Scientist: How does a small helical binder cover a greasy patch of leucines, alanines and valine while satisfying the charged side chains around its rim? That is the problem posed by this DUF3572 family protein.

The target sequence is MRRDPGNTRNSRPQAEETAAAILGWLANEPDMLGRFLALSGVQPNQMRNAVNDPGFLAGMIDFLMGHEPTLLAFCEATDTKPETVAAASHHYSGPGLDSGDY

The starting minibinder is SRKSELRKLEMAILLIIIMIYFYPDYYEEAMEIFREIAEENPEYSDFFDEVDELLEEFKKEYDEAKSEEEQKEAKRKAVRKFMRIFEKVLQ

Backbone model:
């Protein structure tokens, strides 16, 4: 039986702040933003609920994390650590349960 | 919390700007979404009044643009103005 890794104290406000920073940065990067939207497949009628959709936000963050030069460019531009971006991705992607291996 | 609510509003408005830029034929739908958000958050009415004016100005500049580069600049201008408006409400 695996021991619980103790991943129970991720801050929702920090993850939301990070997600907002990523979106604001992408909004000023039109070629990169267009590429993310194309890969995500999101349609105009889906954008209404996107900010409340953890899957959309996780996909946006993972878009950055999947291309290291892009991640590093964001981190340098905003003085954000890569570990903070990774924590935000886990916040929106993970099960969020307070139980180690599970 | 108030900061969590404001971050969600920030992201929602950024997405509306993005929607208008990439899907200009859906401008009226984007504005409908914006107004629903404003109605759900009446304590921020002055903020939403300023953003409404910004979005209308952005759409006008977008429609008057004569090149893709002018459309991109209209979007960048809208984002910069929005960030200034948002910073005021965050304080």
């Amino acid at each position: 039986m695996r021991r619980d890794p103790g991943n129970t104290r991720n801050s929702r406000p920090q993850a939301e702040e990070t997600a907002a920073a990523i979106l604001g940065w992408l909004a000023n990067e039109p070629d990169m933003l267009g590429r993310f939207l194309a890969l995500s497949g999101v349609q105009p009628n889906q954008m209404r609920n996107a900010v409340n959709d953890p899957g959309f936000l996780a996909g946006m963050i993972d878009f950055l994390m999947g291309h290291e030069p892009t991640l590093l460019a964001f981190c340098e531009a905003t003085d954000t650590k890569p570990e903070t971006v990774a924590a935000a991705s886990h916040h929106y992607s993970g099960p969020g349960l307070d139980s180690g291996d599970y | 919390s108030r900061k969590s609510e404001l971050r969600k509003l920030e992201m929602a408005i950024l997405l509306i700007i993005i929607m208008i830029y990439f899907y200009p034929d859906y401008y009226e739908e984007a504005m409908e979404i914006f107004r629903e958000i404003a109605e759900e958050n009446p304590e921020y009415s002055d903020f939403f009044d300023e953003v409404d004016e910004l979005l209308e100005e952005f759409k006008k500049e977008y429609d008057e643009a004569k090149s893709e580069e002018e459309q991109k600049e209209a979007k960048r201008k809208a984002v910069r103005k929005f960030m200034r408006i948002f910073e005021k409400v965050l304080q």

Colleague: Every structure and outcome here comes from computational prediction, not measurement. Each candidate makes replacements in the parent, the best binder so far.

Scientist: Take glutamate 40 to isoleucine and methionine 83 to glutamine. Glu40 has no lasting target contact, and Met83 grazes target Gly24.

Colleague: The pair is predicted to boost binding and becomes the parent. Ile40 stays clear of the target and Gln83 still grazes Gly24, so contacts don't explain the gain.

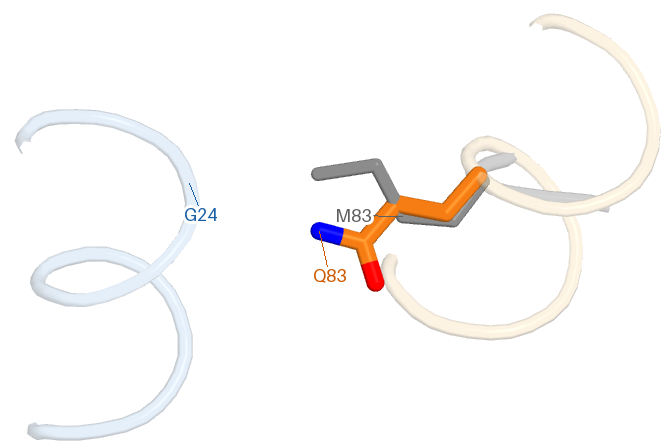
Methionine 83 to glutamine near Gly24, with the old side chain gray, the new orange and target residues blue. Dashes in these pictures mark polar contacts in a single prediction; the text goes by what most predictions agree on, which may be fewer bonds.

Scientist: What about lysine 8 to arginine with tyrosine 23 to tryptophan? Lys8 brushes target Glu16, Val51 and Asn52; Tyr23 rests on target Pro44.

Colleague: That candidate is far inferior by the score. No reliable binding arrangement emerges, leaving the cause unclear.

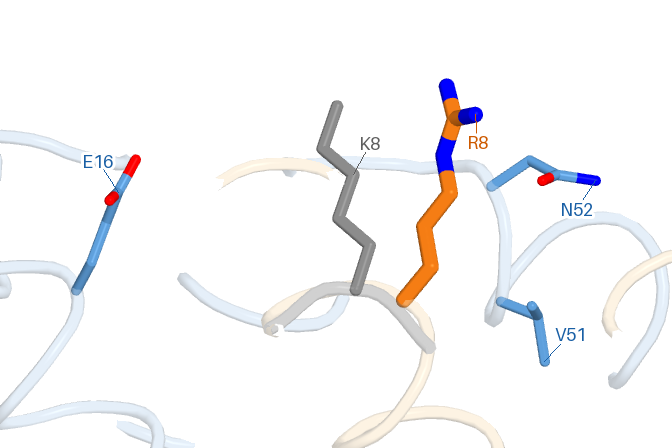
Lysine 8 to arginine, with target Glu16, Val51 and Asn52.

Scientist: And leucine 15 to tyrosine, isoleucine 33 to phenylalanine and lysine 75 to glutamine? On the target, Leu15 meets Leu23, Met47, Val51 and Phe56, Ile33 meets Arg48, and Lys75 touches Pro30 and hydrogen-bonds to Ala27's backbone.

Colleague: They are predicted to diminish binding sharply. The binder shifts, with Tyr15 against target Met47 and Arg48, Phe33 still on Arg48, and Gln75 disengaged. Tyrosine may be too bulky for leucine's hydrophobic niche.

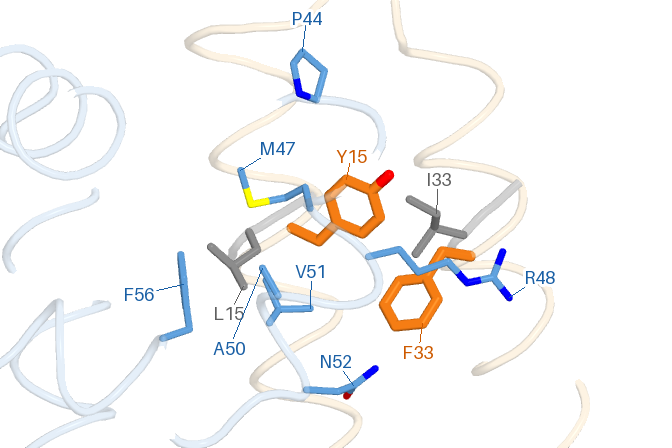
Leucine 15 to tyrosine and isoleucine 33 to phenylalanine, with target Met47, Arg48, Val51 and Phe56.

Scientist: Suppose we change glutamate 10 to valine and tyrosine 26 to leucine. Glu10 skims target Ala20, and Tyr26 lies against target Pro44.

Colleague: By the score, that is much inferior. Val10 loses contact, while Leu26 keeps Pro44. Binder Leu14 and Leu15 each lose a partner, suggesting disturbed central packing.

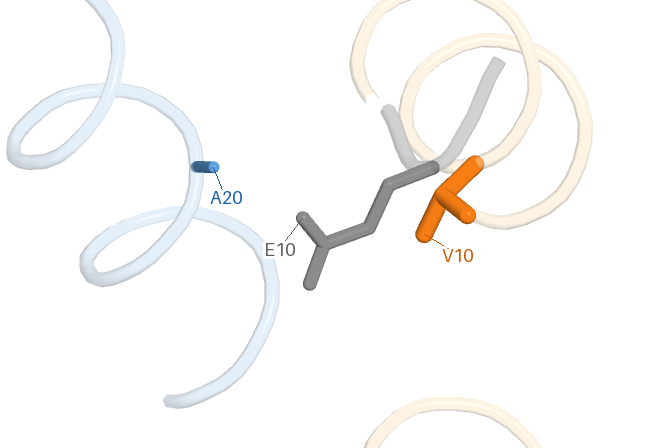
Glutamate 10 to valine beside target Ala20.

Scientist: How about arginine 7 to aspartate, phenylalanine 22 to isoleucine and glutamine 83 to serine? Arg7 forms a salt bridge with target Glu17, Phe22 covers target Pro30, Leu33, Gly34 and Leu37, and Gln83 grazes Gly24.

Colleague: These are predicted to diminish binding greatly. Asp7 brings negative charge near target Glu16, Ile22 retains only Leu37, and Ser83 loses contact. Repulsion and reduced coverage probably both contribute.

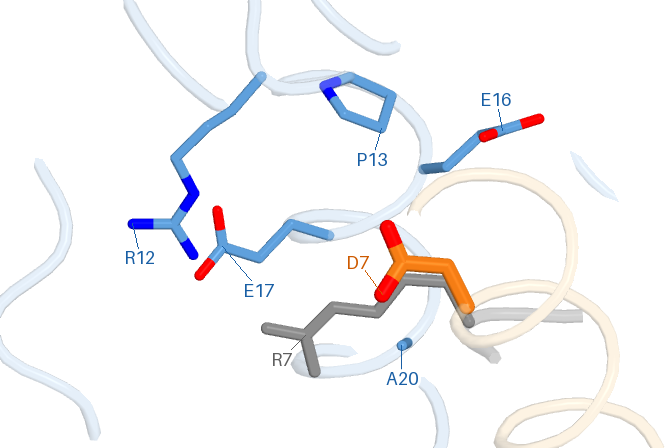
Arginine 7 to aspartate near target Glu16 and Glu17.

Scientist: Consider arginine 7 to tryptophan, at that same salt bridge, with alanine 12 to valine. Ala12 just reaches target Val51.

Colleague: The result is inferior by the score. Trp7 spreads over target Pro13, Glu16, Glu17 and Ala20. Val12 presses on Val51, while binder Leu15 loses Val51 and Phe56, so added bulk may displace useful packing.

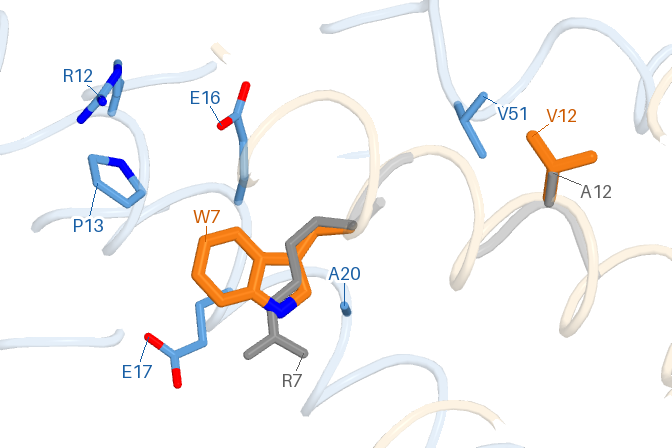
Arginine 7 to tryptophan and alanine 12 to valine, with target Pro13, Glu16, Glu17, Ala20 and Val51.

Scientist: What of phenylalanine 22 to isoleucine with tyrosine 26 to tryptophan? The old rings cover the target's Pro30-to-Leu37 stretch and Pro44, respectively.

Colleague: That is predicted to diminish binding substantially. Trp26 keeps Pro44, but Ile22 again reaches only Leu37, and binder Lys72 loses its salt bridge to target Asp31. A broad ring seems better suited to position 22.

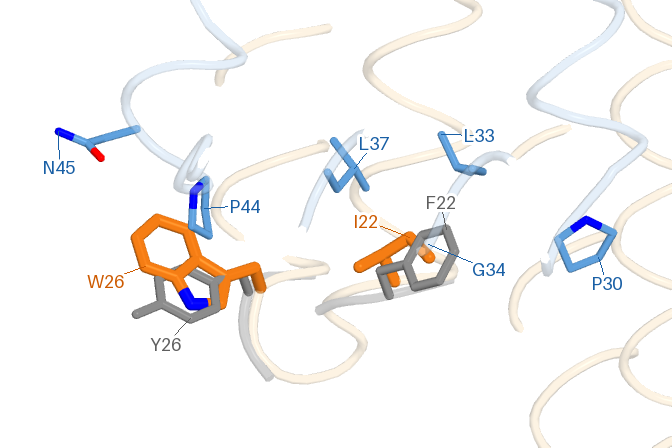
Phenylalanine 22 to isoleucine and tyrosine 26 to tryptophan, with target Pro30, Leu33, Leu37 and Pro44.

Scientist: Take leucine 14 to arginine and lysine 72 to aspartate. Leu14 sits on target Leu23 and Gly24; Lys72 touches target Pro30 and pairs with Asp31.

Colleague: The score rates this far inferior. Arg14 keeps leucine's partners, Asp72 loses contact, and salt bridges to target Glu17 and Arg48 also vanish. Placing charge on a nonpolar surface is probably costly, as is losing those pairings.

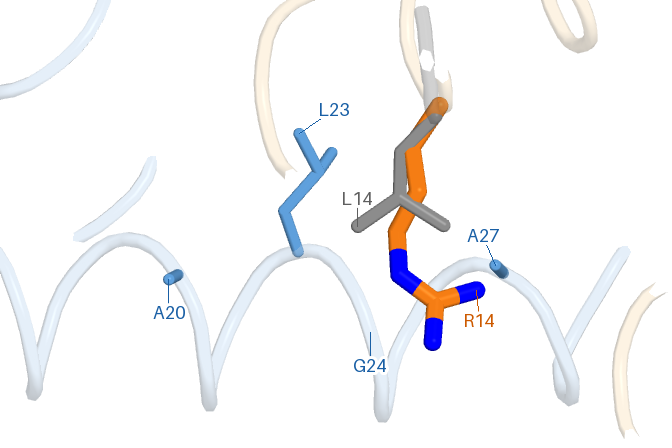
Leucine 14 to arginine against target Leu23 and Gly24.

Scientist: And arginine 7 to tyrosine, lysine 8 to arginine and arginine 76 to alanine? Arg7 pairs with target Glu17, Lys8 brushes target Glu16, Val51 and Asn52, and Arg76 skims target Asn28.

Colleague: Together they are predicted to boost binding, making a new parent. Tyr7 lies against Glu16 and Glu17, Arg8 forms a salt bridge with Glu16, and Ala76 makes a backbone hydrogen bond to Asn28. Position 8 may take over the charge pairing, though no replacement earns credit alone.

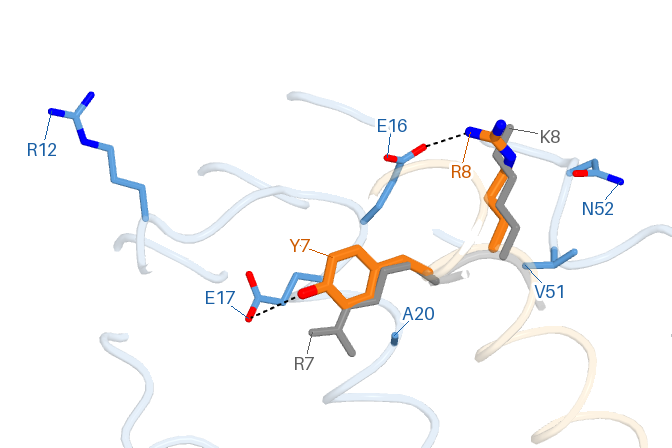
Arginine 7 to tyrosine and lysine 8 to arginine, with target Glu16 and Glu17.

Scientist: What about isoleucine 18 to threonine with tyrosine 23 to tryptophan? Ile18 touches target Leu23, Ala27 and Leu33; Tyr23 touches target Leu37 and Pro44.

Colleague: This candidate is superior by the score and becomes the parent. Thr18 keeps only Leu33, Trp23 spans target Pro44 and Met47, and binder Leu15 gains target Ala50. Perhaps trimming one side chain lets the larger ring settle. Arg8 and Trp23 fared poorly together earlier, so their surroundings evidently matter.

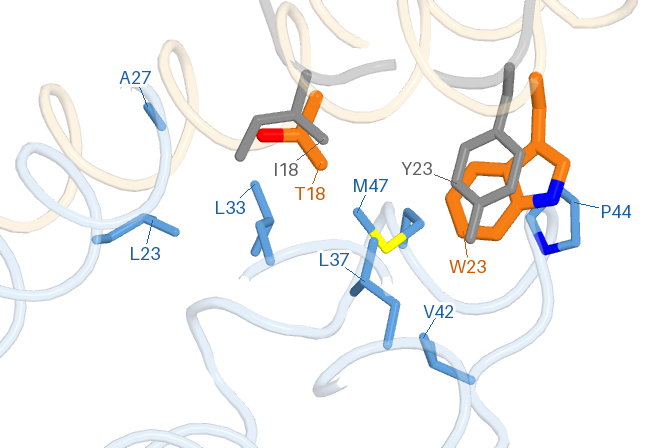
Isoleucine 18 to threonine and tyrosine 23 to tryptophan, with target Leu33, Pro44 and Met47.

Scientist: Consider methionine 11 to tyrosine, glutamate 36 to glutamine and valine 79 to isoleucine. On the target, Met11 nestles among Ala19, Ala20, Leu23, Val51 and Leu57, Glu36 pairs with Arg48, and Val79 touches Ala27.

Colleague: They are predicted to diminish binding markedly. Tyr11 hydrogen-bonds to target Met47's backbone but keeps only Leu23 and Val51. Gln36 forfeits the salt bridge, and Ile79 loses contact. A rigid ring probably follows this surface less well than flexible methionine.

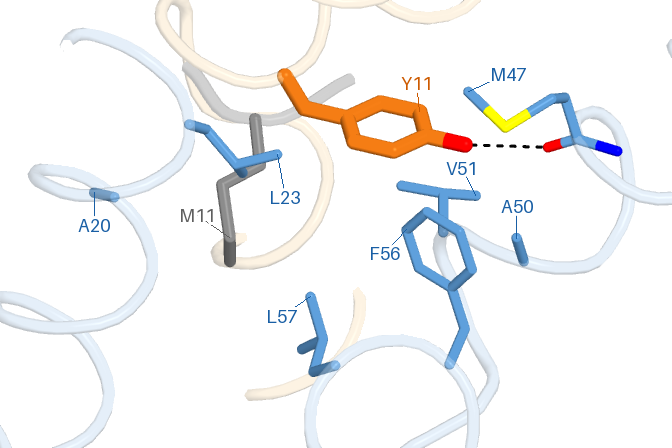
Methionine 11 to tyrosine, with target Leu23, Met47, Val51 and Leu57.

Scientist: How about tyrosine 7 to histidine and glutamate 10 to lysine? Tyr7 now covers target Glu16, Glu17 and Ala20, hydrogen-bonding to Glu17, while Glu10 skims Ala20.

Colleague: That is much inferior by the score. The binder shifts, putting His7 on target Leu57 and Lys10 on Ala20. Binder Ser4 and Arg8 both release Glu16, so lost polar anchoring is a plausible cause.

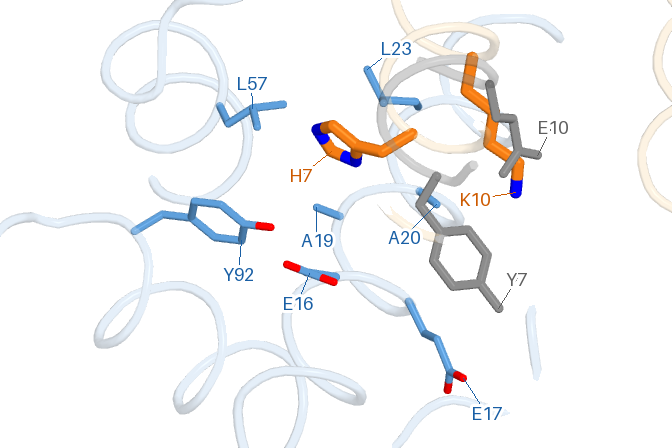
Tyrosine 7 to histidine and glutamate 10 to lysine, with target Glu16, Glu17, Ala20 and Leu57.

Scientist: Take serine 4 to glutamine, alanine 12 to leucine and leucine 14 to lysine. Ser4 hydrogen-bonds to target Glu16, Ala12 grazes target Val51, and Leu14 covers target Leu23 and Gly24.

Colleague: The trio is predicted to diminish binding severely, and no dependable complex appears. Crowding or buried charge could be responsible.

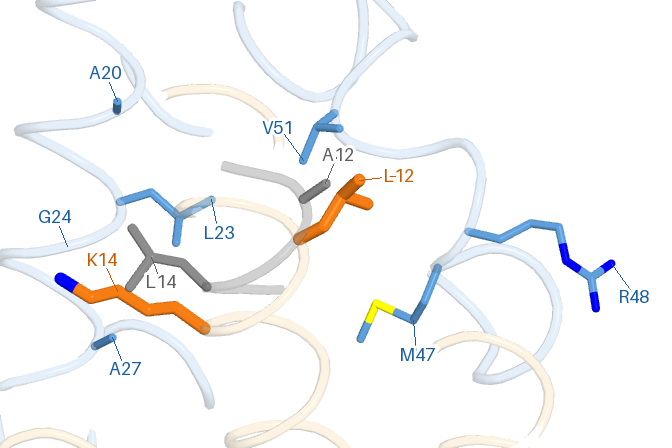
Leucine 14 to lysine and alanine 12 to leucine, with target Leu23, Gly24 and Val51.

Scientist: And leucine 14 to lysine with phenylalanine 22 to asparagine? Leu14 has those same partners, and Phe22 covers the target's Pro30-to-Leu37 stretch.

Colleague: Far inferior by the score, again with an uncertain placement. Making two hydrophobic contacts polar probably removes much of the incentive to associate.

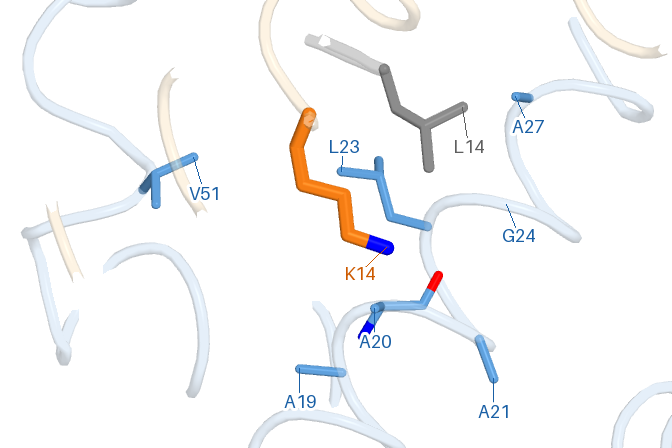
Leucine 14 to lysine near target Leu23 and Gly24, with the candidate overlaid on the parent's pose.

Scientist: What of arginine 8 to lysine, glutamate 10 to valine and alanine 12 to serine? Arg8 pairs with target Glu16, while Glu10 and Ala12 graze target Ala20 and Val51, respectively.

Colleague: These are predicted to diminish binding. The binder docks differently: Lys8 hydrogen-bonds to target Asn52 and Val51's backbone, Val10 meets target Glu16 and Leu57, and Ser12 loses contact. The new bonds may not repay the lost salt bridge.

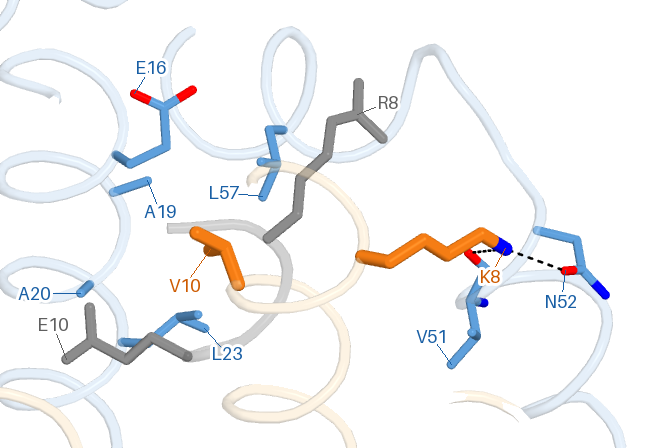
Arginine 8 to lysine and glutamate 10 to valine, with target Glu16, Val51, Asn52 and Leu57 and the parent overlaid on the new pose.

Scientist: Suppose we change glutamate 10 to serine and tryptophan 23 to tyrosine. Glu10 skims target Ala20; Trp23 spans target Pro44 and Met47.

Colleague: The score finds that greatly inferior. Both new residues keep those partners, but binder Leu15 loses target Ala50 and Val51, and Phe22 loses target Leu33. The cost may lie in looser packing nearby.

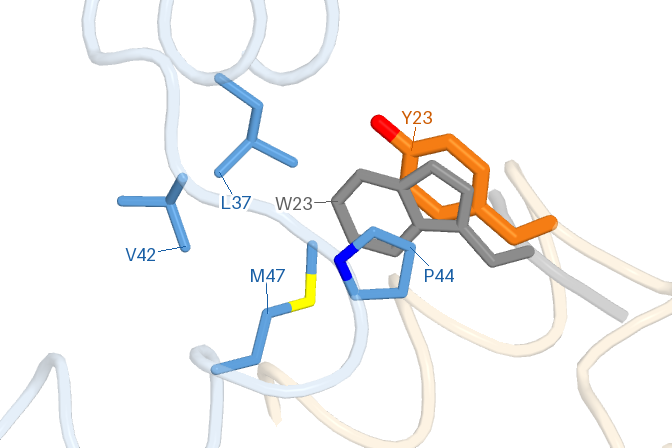
Tryptophan 23 to tyrosine beside target Pro44 and Met47.

Scientist: And tryptophan 23 to serine with tyrosine 62 to leucine? Trp23 has those same partners, and Tyr62 has no lasting target contact.

Colleague: That is predicted to diminish binding steeply. Ser23 scarcely reaches Pro44, Leu62 stays away from the target, and binder Leu15 and Phe22 each lose a partner. Serine is probably too small here, though Leu62 could also affect the fold.

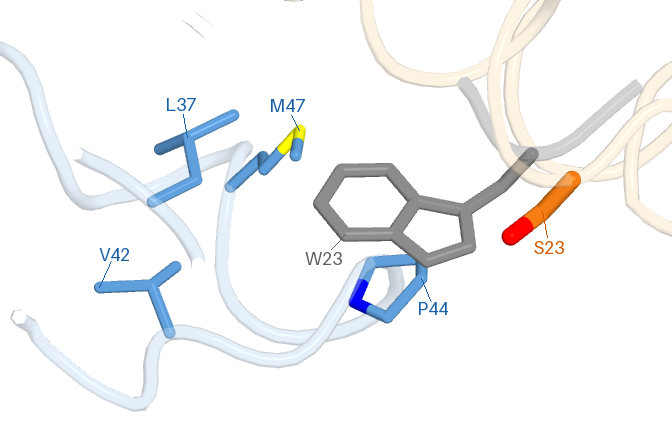
Tryptophan 23 to serine beside target Pro44 and Met47.

Scientist: Which design is best overall?

Colleague: The parent carrying Tyr7, Arg8, Thr18, Trp23, Ile40, Ala76 and Gln83. It is far superior to the start by the score, with a confidently predicted interface.

Its sequence is SRKSELYRLEMAILLIITMIYFWPDYYEEAMEIFREIAEINPEYSDFFDEVDELLEEFKKEYDEAKSEEEQKEAKAKAVRKFQRIFEKVLQ

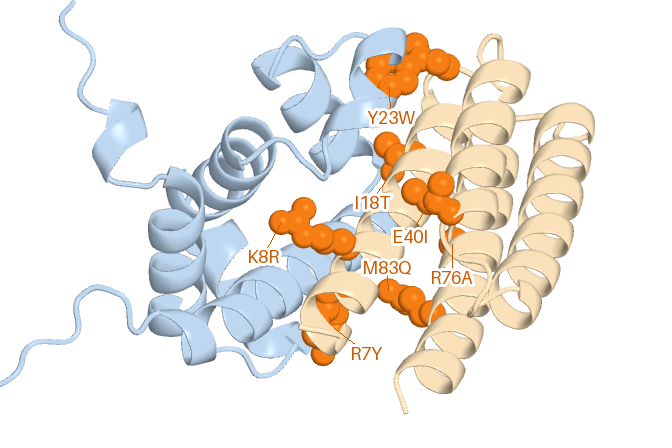
The final complex, with the target pale blue, the binder pale orange and side chains that differ from the start as orange spheres.

Scientist: So what does this target want from a binder?

Colleague: The predictions favor a nonpolar center of binder Met11, Leu14 and Leu15 around target Leu23. They favor broad rings beside it: Phe22 over target Pro30 to Leu37 and, in the design with Thr18, Trp23 over target Pro44 and Met47. At the rim, binder Ser4, Tyr7 and Arg8 engage target Glu16 and Glu17, while binder Glu36 and Lys72 pair with target Arg48 and Asp31.

They disfavor charge at binder position 14, tyrosine at 11 or 15, smaller side chains at 22 or 23, and aspartate at 7. Every candidate replacing Glu10 also fares worse, despite its slight contact. Because replacements always come in groups, each of these preferences remains an inference.